Side-chain edits in a minibinder designed against a DUF6699 domain

The starting design is a 70-residue minibinder that lays its first and third helices against the target, a DUF6699 domain-containing protein from Omphalotaceae. All structures and binding effects described here are computed rather than measured, and they may be mistaken.

Target sequence: MQLYHPFLPWDIHIQASSTSGITIADILSQLYYQLQSSIVKTDYNNDVLSSDDKERLDSGYHRRNSDSGGQAGTVRKVDFLGLDFFFQGLARTREGWLIKTIRIPRPLIAS

Starting binder sequence: SDDEILQVIDALIAIILNLLMSGKKISDPKVRKEFKENHEELVKKLKKDPKNKKTIEEVEEFYDKIMKEA

The predicted pose of the binder on its target:
């Protein structure tokens, strides 16, 4: 099972954990762990990334770091979504399952 | 049905993305409480249809994996 997003420079391939086939737990846990993982040098230092891709990555990281009071740690693969990380659904396509997101309106700083 | 399963996956992906981009950690007791409450609400809705029994089992498996990380 393949999931993809136009801002992610790779595809997410879901593997079955057992011979019973791919479960909801397989999809969710593999998505969570992939997006949580730190990027490596080749993820951002390659010829495929545009300047817009790099700007979105920086925006995603800086927002997550700001929201955590400077506790974001390393740049993660999820940061490629930039500010467009409000989930809107999965769409079935010829290439697999499109992960749809929109830009989350910046909330007012409130308690 | 396939539509109900997709709605469950959609809801859980939304929770995952919000958790990952909020800068919050699942080890934080306040975050764990919120995640548990969202999980319980989702399971309660799924229990309305007995056809969802297998889906509930898979959602519980995912929940246990995430909560075990803390």
């Amino acid at each position: 099972m393949q999931l993809y997003h136009p801002f992610l420079p790779w595809d997410i391939h879901i593997q079955a954990s057992s011979t019973s086939g791919i479960t909801i737990a397989d999809i969710l846990s593999q998505l969570y762990y992939q997006l949580q993982s730190s990027i490596v040098k080749t993820d951002y230092n390659n010829d495929v990334l545009s300047s817009d891709d790099k700007e979105r990555l920086d925006s995603g990281y800086h927002r997550r770091n700001s929201d955590s009071g400077g506790q974001a740690g390393t740049v993660r693969k999820v940061d490629f979504l930039g500010l467009d990380f409000f989930f809107q659904g999965l769409a079935r396509t010829r290439e697999g399952w499109l992960i749809k997101t929109i830009r989350i309106p910046r909330p007012l700083i409130a308690s | 049905s396939d539509d109900e399963i997709l709605q469950v996956i959609d809801a859980l992906i939304a929770i995952i993305l919000n958790l990952l981009m909020s800068g919050k950690k699942i080890s934080d007791p306040k975050v764990r409480k919120e995640f548990k409450e969202n999980h319980e609400e989702l399971v309660k809705k799924l229990k309305k249809d007995p056809k969802n029994k297998k889906t509930i089992e898979e959602v519980e498996e995912f929940y246990d994996k995430i909560m075990k990380e803390a």

Binder helix 1 runs across a largely hydrophobic surface. Its I9, L12, I13, I16 and L17 cover target I24, L28, L31, Y32, F87 and L90, and its L20 and M21 reach toward target V78. Helix 3 lies alongside, with binder E58, F62 and I66 following the target from T23 to Y32. Each trial makes one edit to the baseline, the best design so far.

Trial 1. The M21H variant's predicted affinity sinks far below the baseline. Binder M21 packs against target G60, V78 and F85, and its backbone hydrogen-bonds to target R63. With histidine, the model cannot place the binder reliably, so there are no new contacts to compare. A rigid, polar ring may be a poor match for these mostly nonpolar neighbours. The edit is dropped.

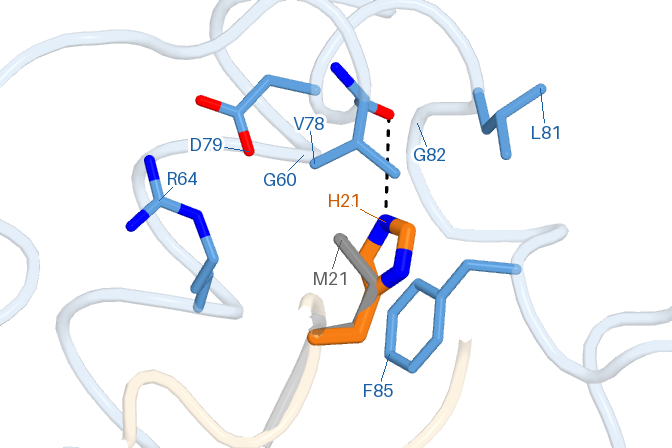
M21H near target G60, V78 and F85, with the old side chain in gray, the new one in orange and target residues in blue. Dashes in these pictures mark polar contacts in a single prediction; the text counts only contacts that most of the models share.

Trial 2. The M21K form of the binder is predicted to grip the target less tightly. Lysine keeps the packing on target V78 and F85, forms a salt bridge with target D79 and hydrogen-bonds to the backbone of target G60. However, the bond to target R63 is lost, and the new positive charge sits close to target R64. Repulsion and the cost of stripping water from a charge plausibly outweigh the gains. M21 stays.

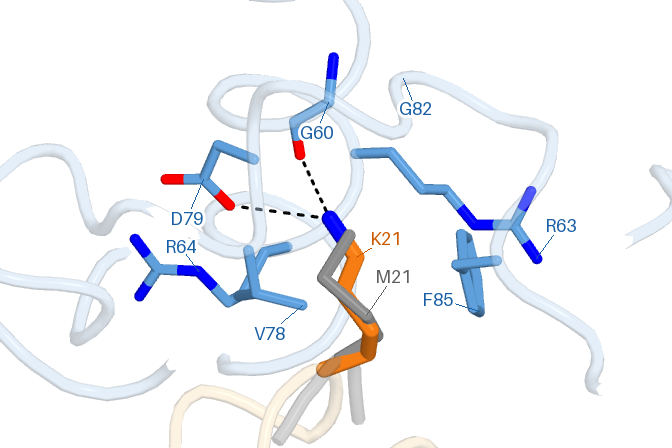
M21K with target G60, R64, V78, D79 and F85.

Trial 3. Relative to the baseline, L17I is expected to bind about the same. Leucine at this helix 1 position rests on target F87, and isoleucine touches both F87 and target F85. The two side chains match in size and hydrophobicity, and either seems to cover this aromatic patch adequately. L17 is retained.

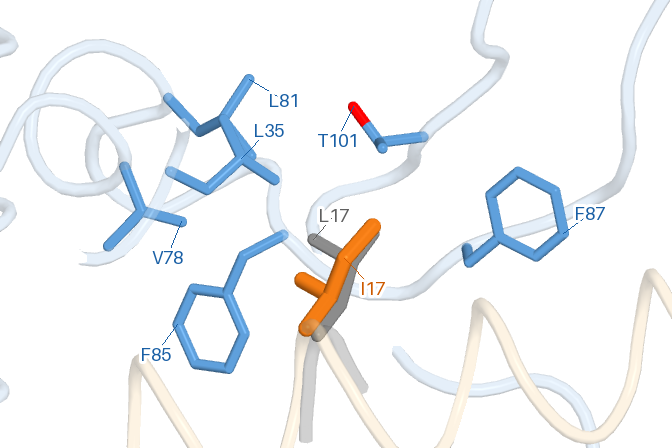
L17I beside target F85 and F87.

Trial 4. Carrying L20F, the design is predicted to be a weaker binder than the baseline. Binder L20, in helix 1, nestles among target Y32, L35, Q36 and V78. The phenylalanine variant yields no trustworthy placement on the target. A site bordered by these side chains may have room for leucine but not for a broad, flat ring. The baseline stands.

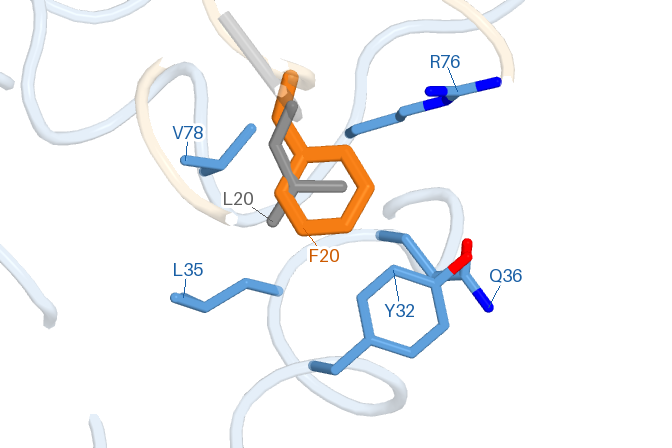
L20F among target Y32, L35, Q36 and V78.

Trial 5. In this model, M21V appears to leave the binder better at binding the target. Valine gives up methionine's contacts with target G60 and V78 but keeps the packing on target F85 and the backbone hydrogen bond to target R63. Elsewhere, binder D10 gains a hydrogen bond to the backbone of target L90 and binder I16 reaches target L31, while binder E58 stops packing on target I24. A compact, nonpolar side chain may let helix 1 seat more closely. M21V enters the baseline.

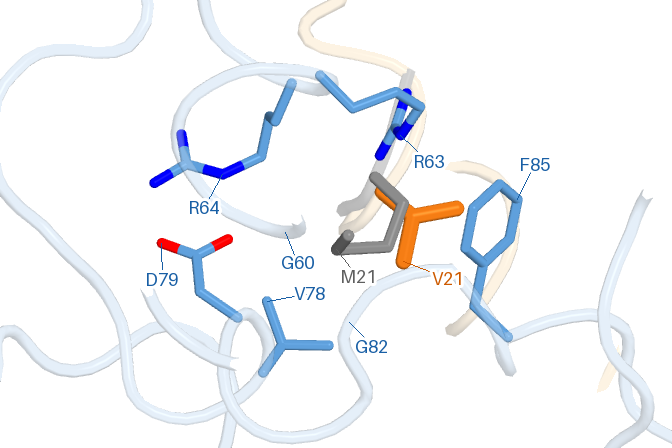
M21V with target G60, R63, V78 and F85.

Trial 6. The F62L variant shows sharply reduced binding in the prediction. Binder F62, in helix 3, spans target A25, L28 and S29, whereas leucine reaches only L28 and S29. Binder E58 trades its hydrogen bond to the target I24 backbone for one to target T23, and the newly gained D10 and I16 contacts disappear. The large ring probably fills space that helps position both binder helices. F62 is kept.

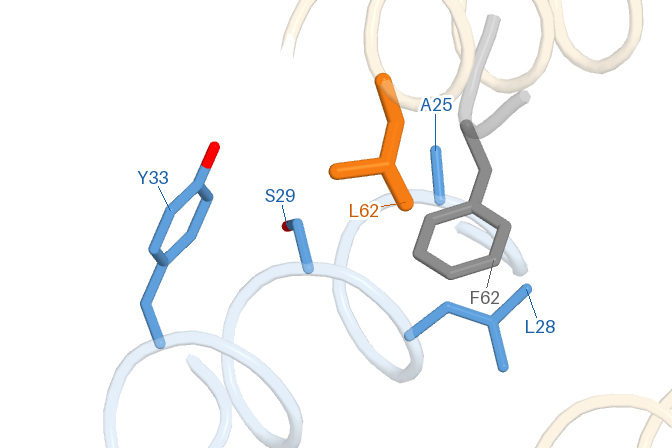
F62L against target A25, L28 and S29.

Trial 7. The I26P variant's computed affinity falls below the baseline. Binder I26 lies in a loop and has no lasting contact with the target, and proline merely grazes target Y32. Binder I16 loses target L31, and binder E61 loses target A25. Since proline restricts the backbone, the effect may be indirect, with an altered loop shifting the helices. The edit is discarded.

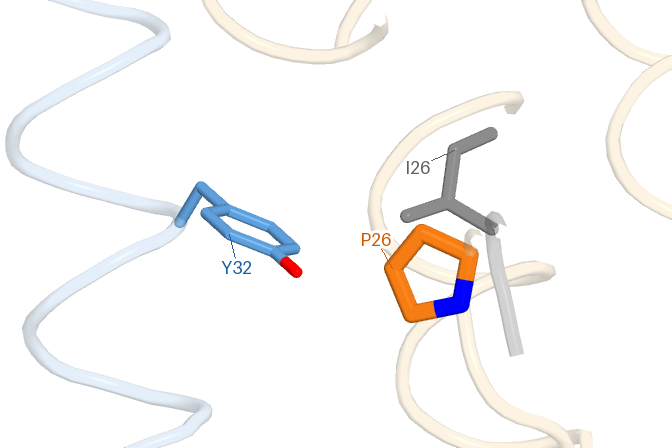
I26P near target Y32.

Trial 8. The I66M form of the binder is expected to grip the target more tightly. Both side chains pack on target Y32 from helix 3, and the contact gains lie elsewhere: binder I13 meets target L28, while binder E58 and V59 pack on target I24. Methionine is flexible and unbranched, so it may fit against the tyrosine in a way that lets the rest of the interface settle. I66M is carried forward with M21V.

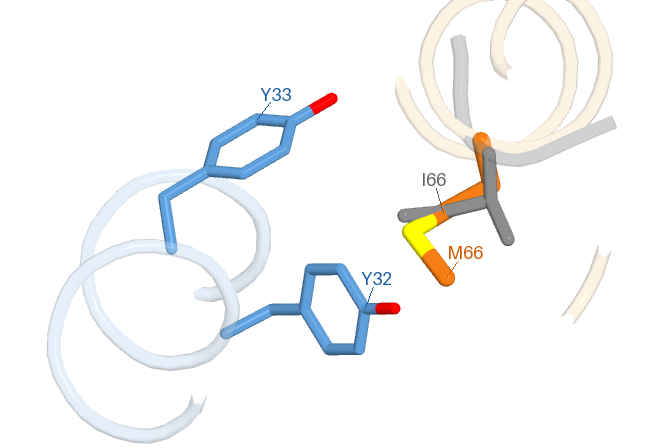
I66M beside target Y32 and Y33.

Trial 9. Relative to the baseline, K65S is predicted to bind much the same. Lysine at this helix 3 position only brushes target S29 and Y33, and serine does likewise. Neither polar side chain engages the surface firmly, which may explain why removing the charge and most of the length matters so little. K65 remains in the baseline.

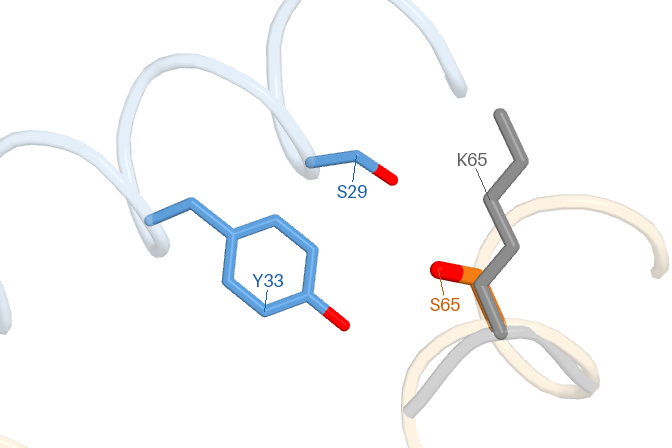
K65S near target S29 and Y33.

Trial 10. Carrying D10V, the design is modelled as no different a binder from the baseline. Binder D10, in helix 1, packs on target F87 and hydrogen-bonds to the backbone of target L90. Valine loses that bond but packs on both residues. The added hydrophobic contact seems roughly to offset the lost polar one. The edit is not adopted.

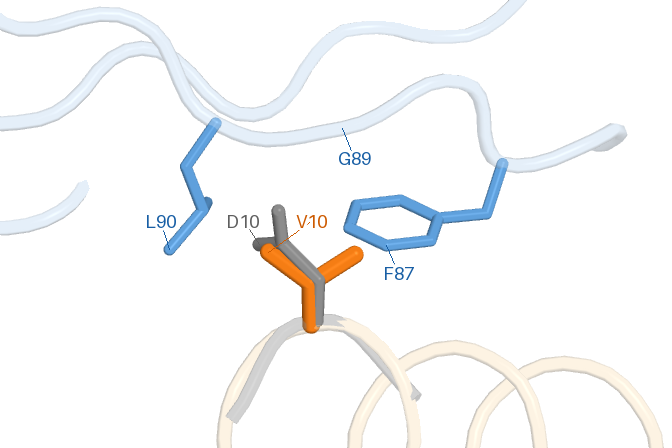
D10V with target F87, G89 and L90.

Trial 11. In this model, M66E appears to leave the binder far worse at binding the target. Methionine lies against target Y32, but glutamate holds no stable contact. Binder I9, I16 and E58 also lose their packing on target I24, L31 and T23, respectively. A carboxylate likely prefers water to the tyrosine ring, depriving helix 3 of a support. M66 is retained.

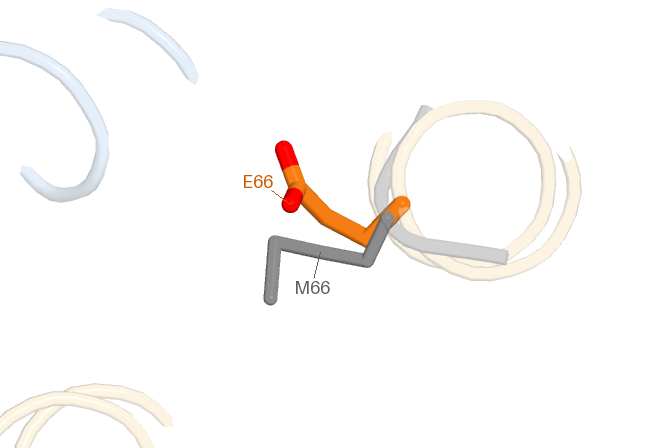
M66E, with the old binder laid onto the new pose and no target residue close enough to be drawn.

Trial 12. The E69N variant shows essentially unchanged computed binding. Binder E69, in the tail after helix 3, hydrogen-bonds to target Y32 and Y33 in the starting design, but in the present baseline it only skims them and target Q36. The shorter asparagine makes no persistent contact. By this stage the position seems to contribute little, and E69 stays.

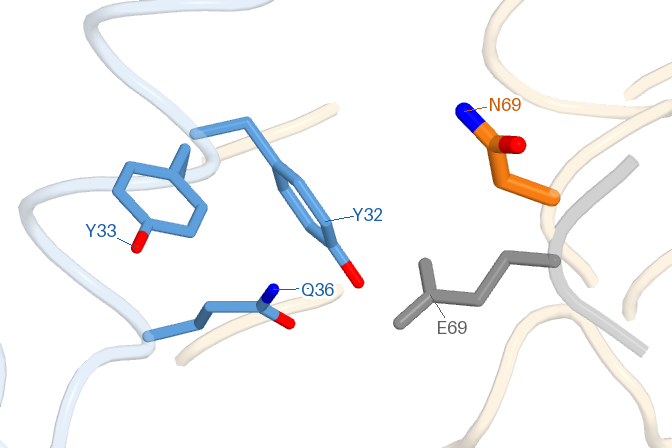
E69N near target Y32, Y33 and Q36.

Trial 13. The V21E variant's expected affinity drops far below the baseline. Glutamate keeps the packing on target F85 and the backbone bond to target R63, and adds a salt bridge with R63, but it lies near the like charge of target D79. Binder I13, I16 and V59 lose target L28, L31 and I24, respectively, although binder T55 picks up I24. As with lysine, a salt bridge comes with a repulsion, suggesting that this mixed-charge site suits neither sign. V21 is kept.

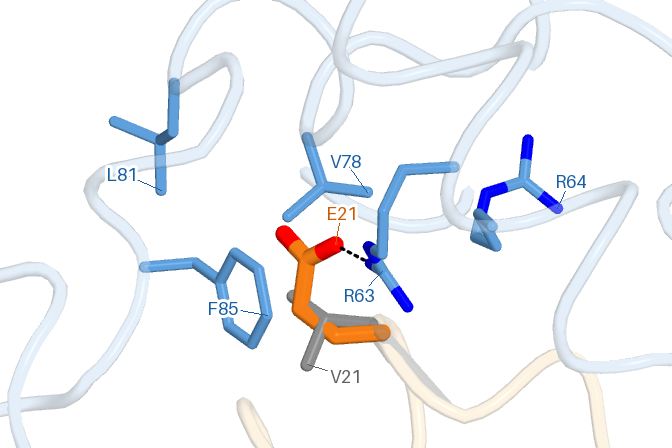
V21E with target R63, R64, V78 and F85.

Trial 14. The L20Y form of the binder is predicted to grip the target far less tightly. Leucine's fit among target Y32, L35, Q36 and V78 gives way to a complex that the model cannot settle with confidence. Together with the phenylalanine result, this suggests that an aromatic ring is too bulky here, and tyrosine's hydroxyl may add a polar burden. L20 stays.

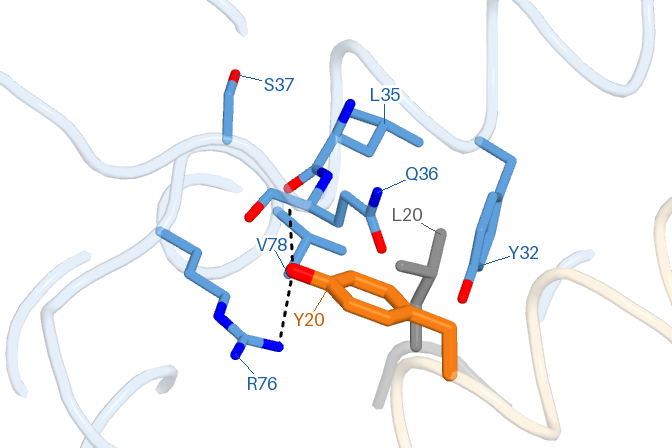
L20Y among target Y32, L35, Q36 and V78.

Trial 15. Relative to the baseline, V59L is predicted to bind worse. Valine in helix 3 packs on target I24, while leucine, though larger, makes only glancing contact. Binder A14 gains target F87, but binder D10 loses its bond to target L90, I13 loses target L28, and E58 loses its packing on target I24. The extra length may nudge the helices out of place. The edit is dropped.

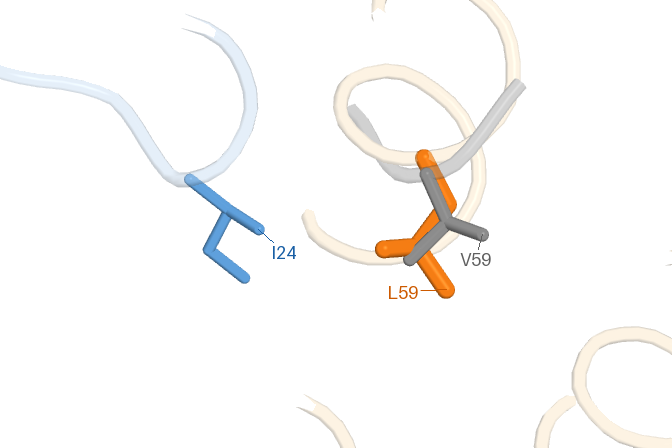
V59L beside target I24.

Trial 16. Carrying M66Y, the design is expected to be a much weaker binder than the baseline. Tyrosine still packs on target Y32, yet binder I13, I16 and V59 come away from target L28, L31 and I24, respectively. A bulky, rigid ring may preserve the local contact at the expense of the wider fit. Of the residues tried here, slim, nonpolar methionine seems to fit best, and it is retained.

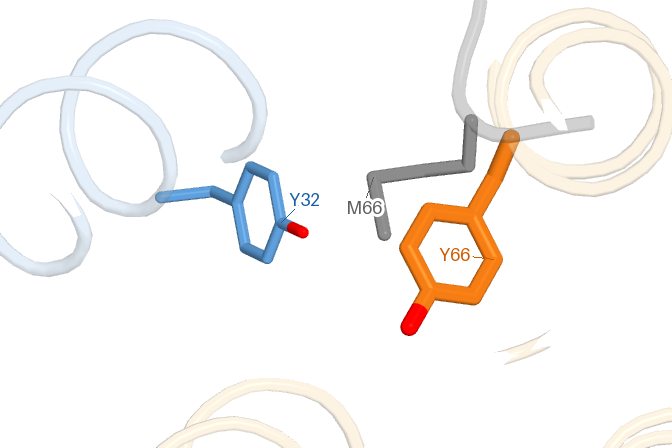
M66Y against target Y32.

Trial 17. In this model, K65I appears to leave the binder better at binding the target. Where lysine only grazes target S29 and Y33, isoleucine packs on S29, with no other contact changes. Because serine made no difference, removing the charge is unlikely to be the whole explanation. The gain more plausibly comes from a branched, nonpolar side chain extending the contact surface of helix 3. K65I joins the baseline.

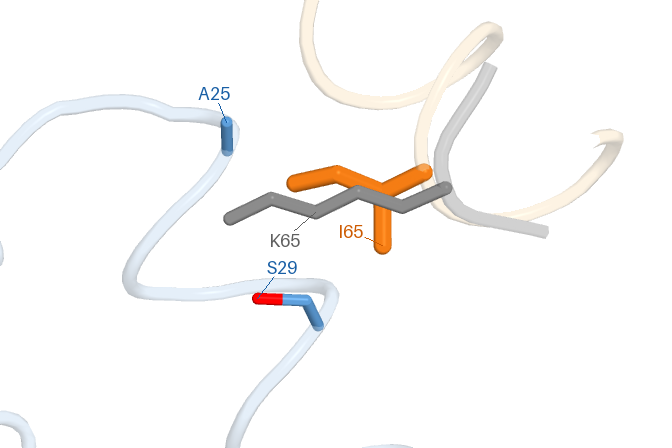
K65I beside target A25 and S29.

Trial 18. The D10N variant shows little change in predicted binding. Asparagine keeps aspartate's packing on target F87 and the hydrogen bond to the target L90 backbone. It also touches target G89, while binder L19 gains target Y32. With aspartate, valine and asparagine all faring alike, the negative charge appears dispensable. D10 remains.

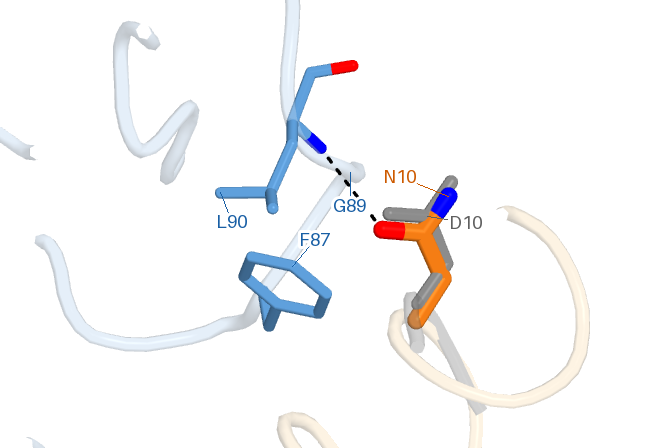
D10N with target F87, G89 and L90.

Trial 19. The E34A variant's modelled affinity stays level with the baseline. Position 34 lies in binder helix 2, and neither glutamate nor alanine has a sustained contact with the target. Both residues suit a helix, so little change is unsurprising. The edit is not carried forward.

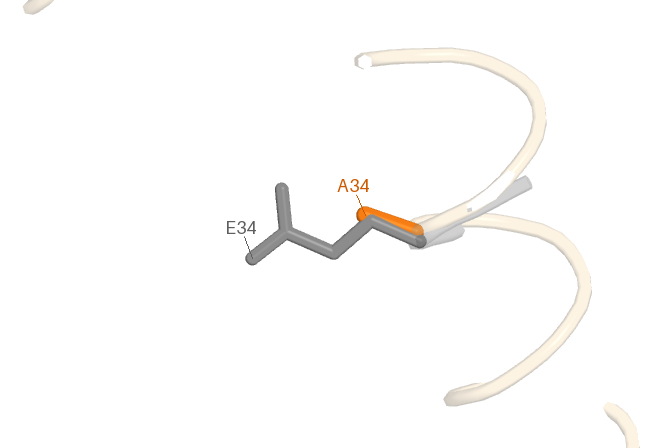
E34A, with no target residue close enough to be drawn.

The best design overall is M21V + K65I + I66M. It is predicted to bind far better than the starting design, and its interface is modelled with confidence.

Final binder sequence: SDDEILQVIDALIAIILNLLVSGKKISDPKVRKEFKENHEELVKKLKKDPKNKKTIEEVEEFYDIMMKEA

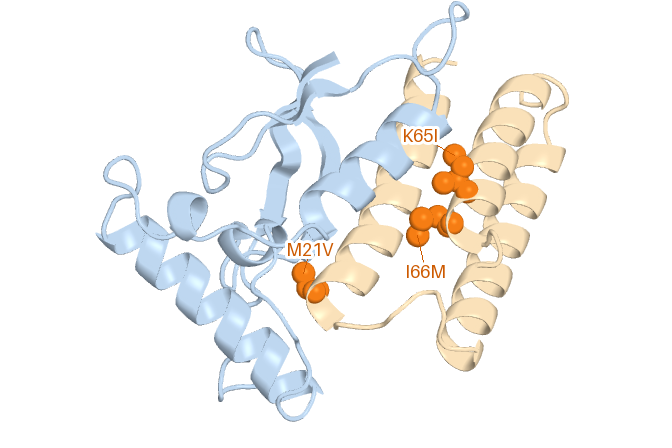
The whole final complex, with the target in pale blue, the binder in pale orange and the side chains that differ from the start as orange spheres.

The predictions favor a closely fitted hydrophobic interface built from two helices. On binder helix 1, aliphatic side chains at 9, 12, 13, 16 and 17 cover target I24, L28, L31, Y32, F87 and L90, although of these only 17 is varied, and it accepts leucine or isoleucine. Position 20 favors leucine among target Y32, L35, Q36 and V78, and position 21 favors a small, nonpolar valine against target F85. On helix 3, the preferred residues are valine at 59 against target I24, phenylalanine at 62 across target A25, L28 and S29, isoleucine at 65 on target S29, and flexible methionine at 66 on target Y32. Binder positions 10, 34 and 69 tolerate the substitutions tried.

The predictions disfavor aromatic rings at binder positions 20 and 66, histidine or either charge at 21, glutamate at 66, leucine at 59 or 62, and proline at loop position 26. A new salt bridge at 21 does not make up for the accompanying costs, and the favored side chains are generally those that leave both helices seated on the target.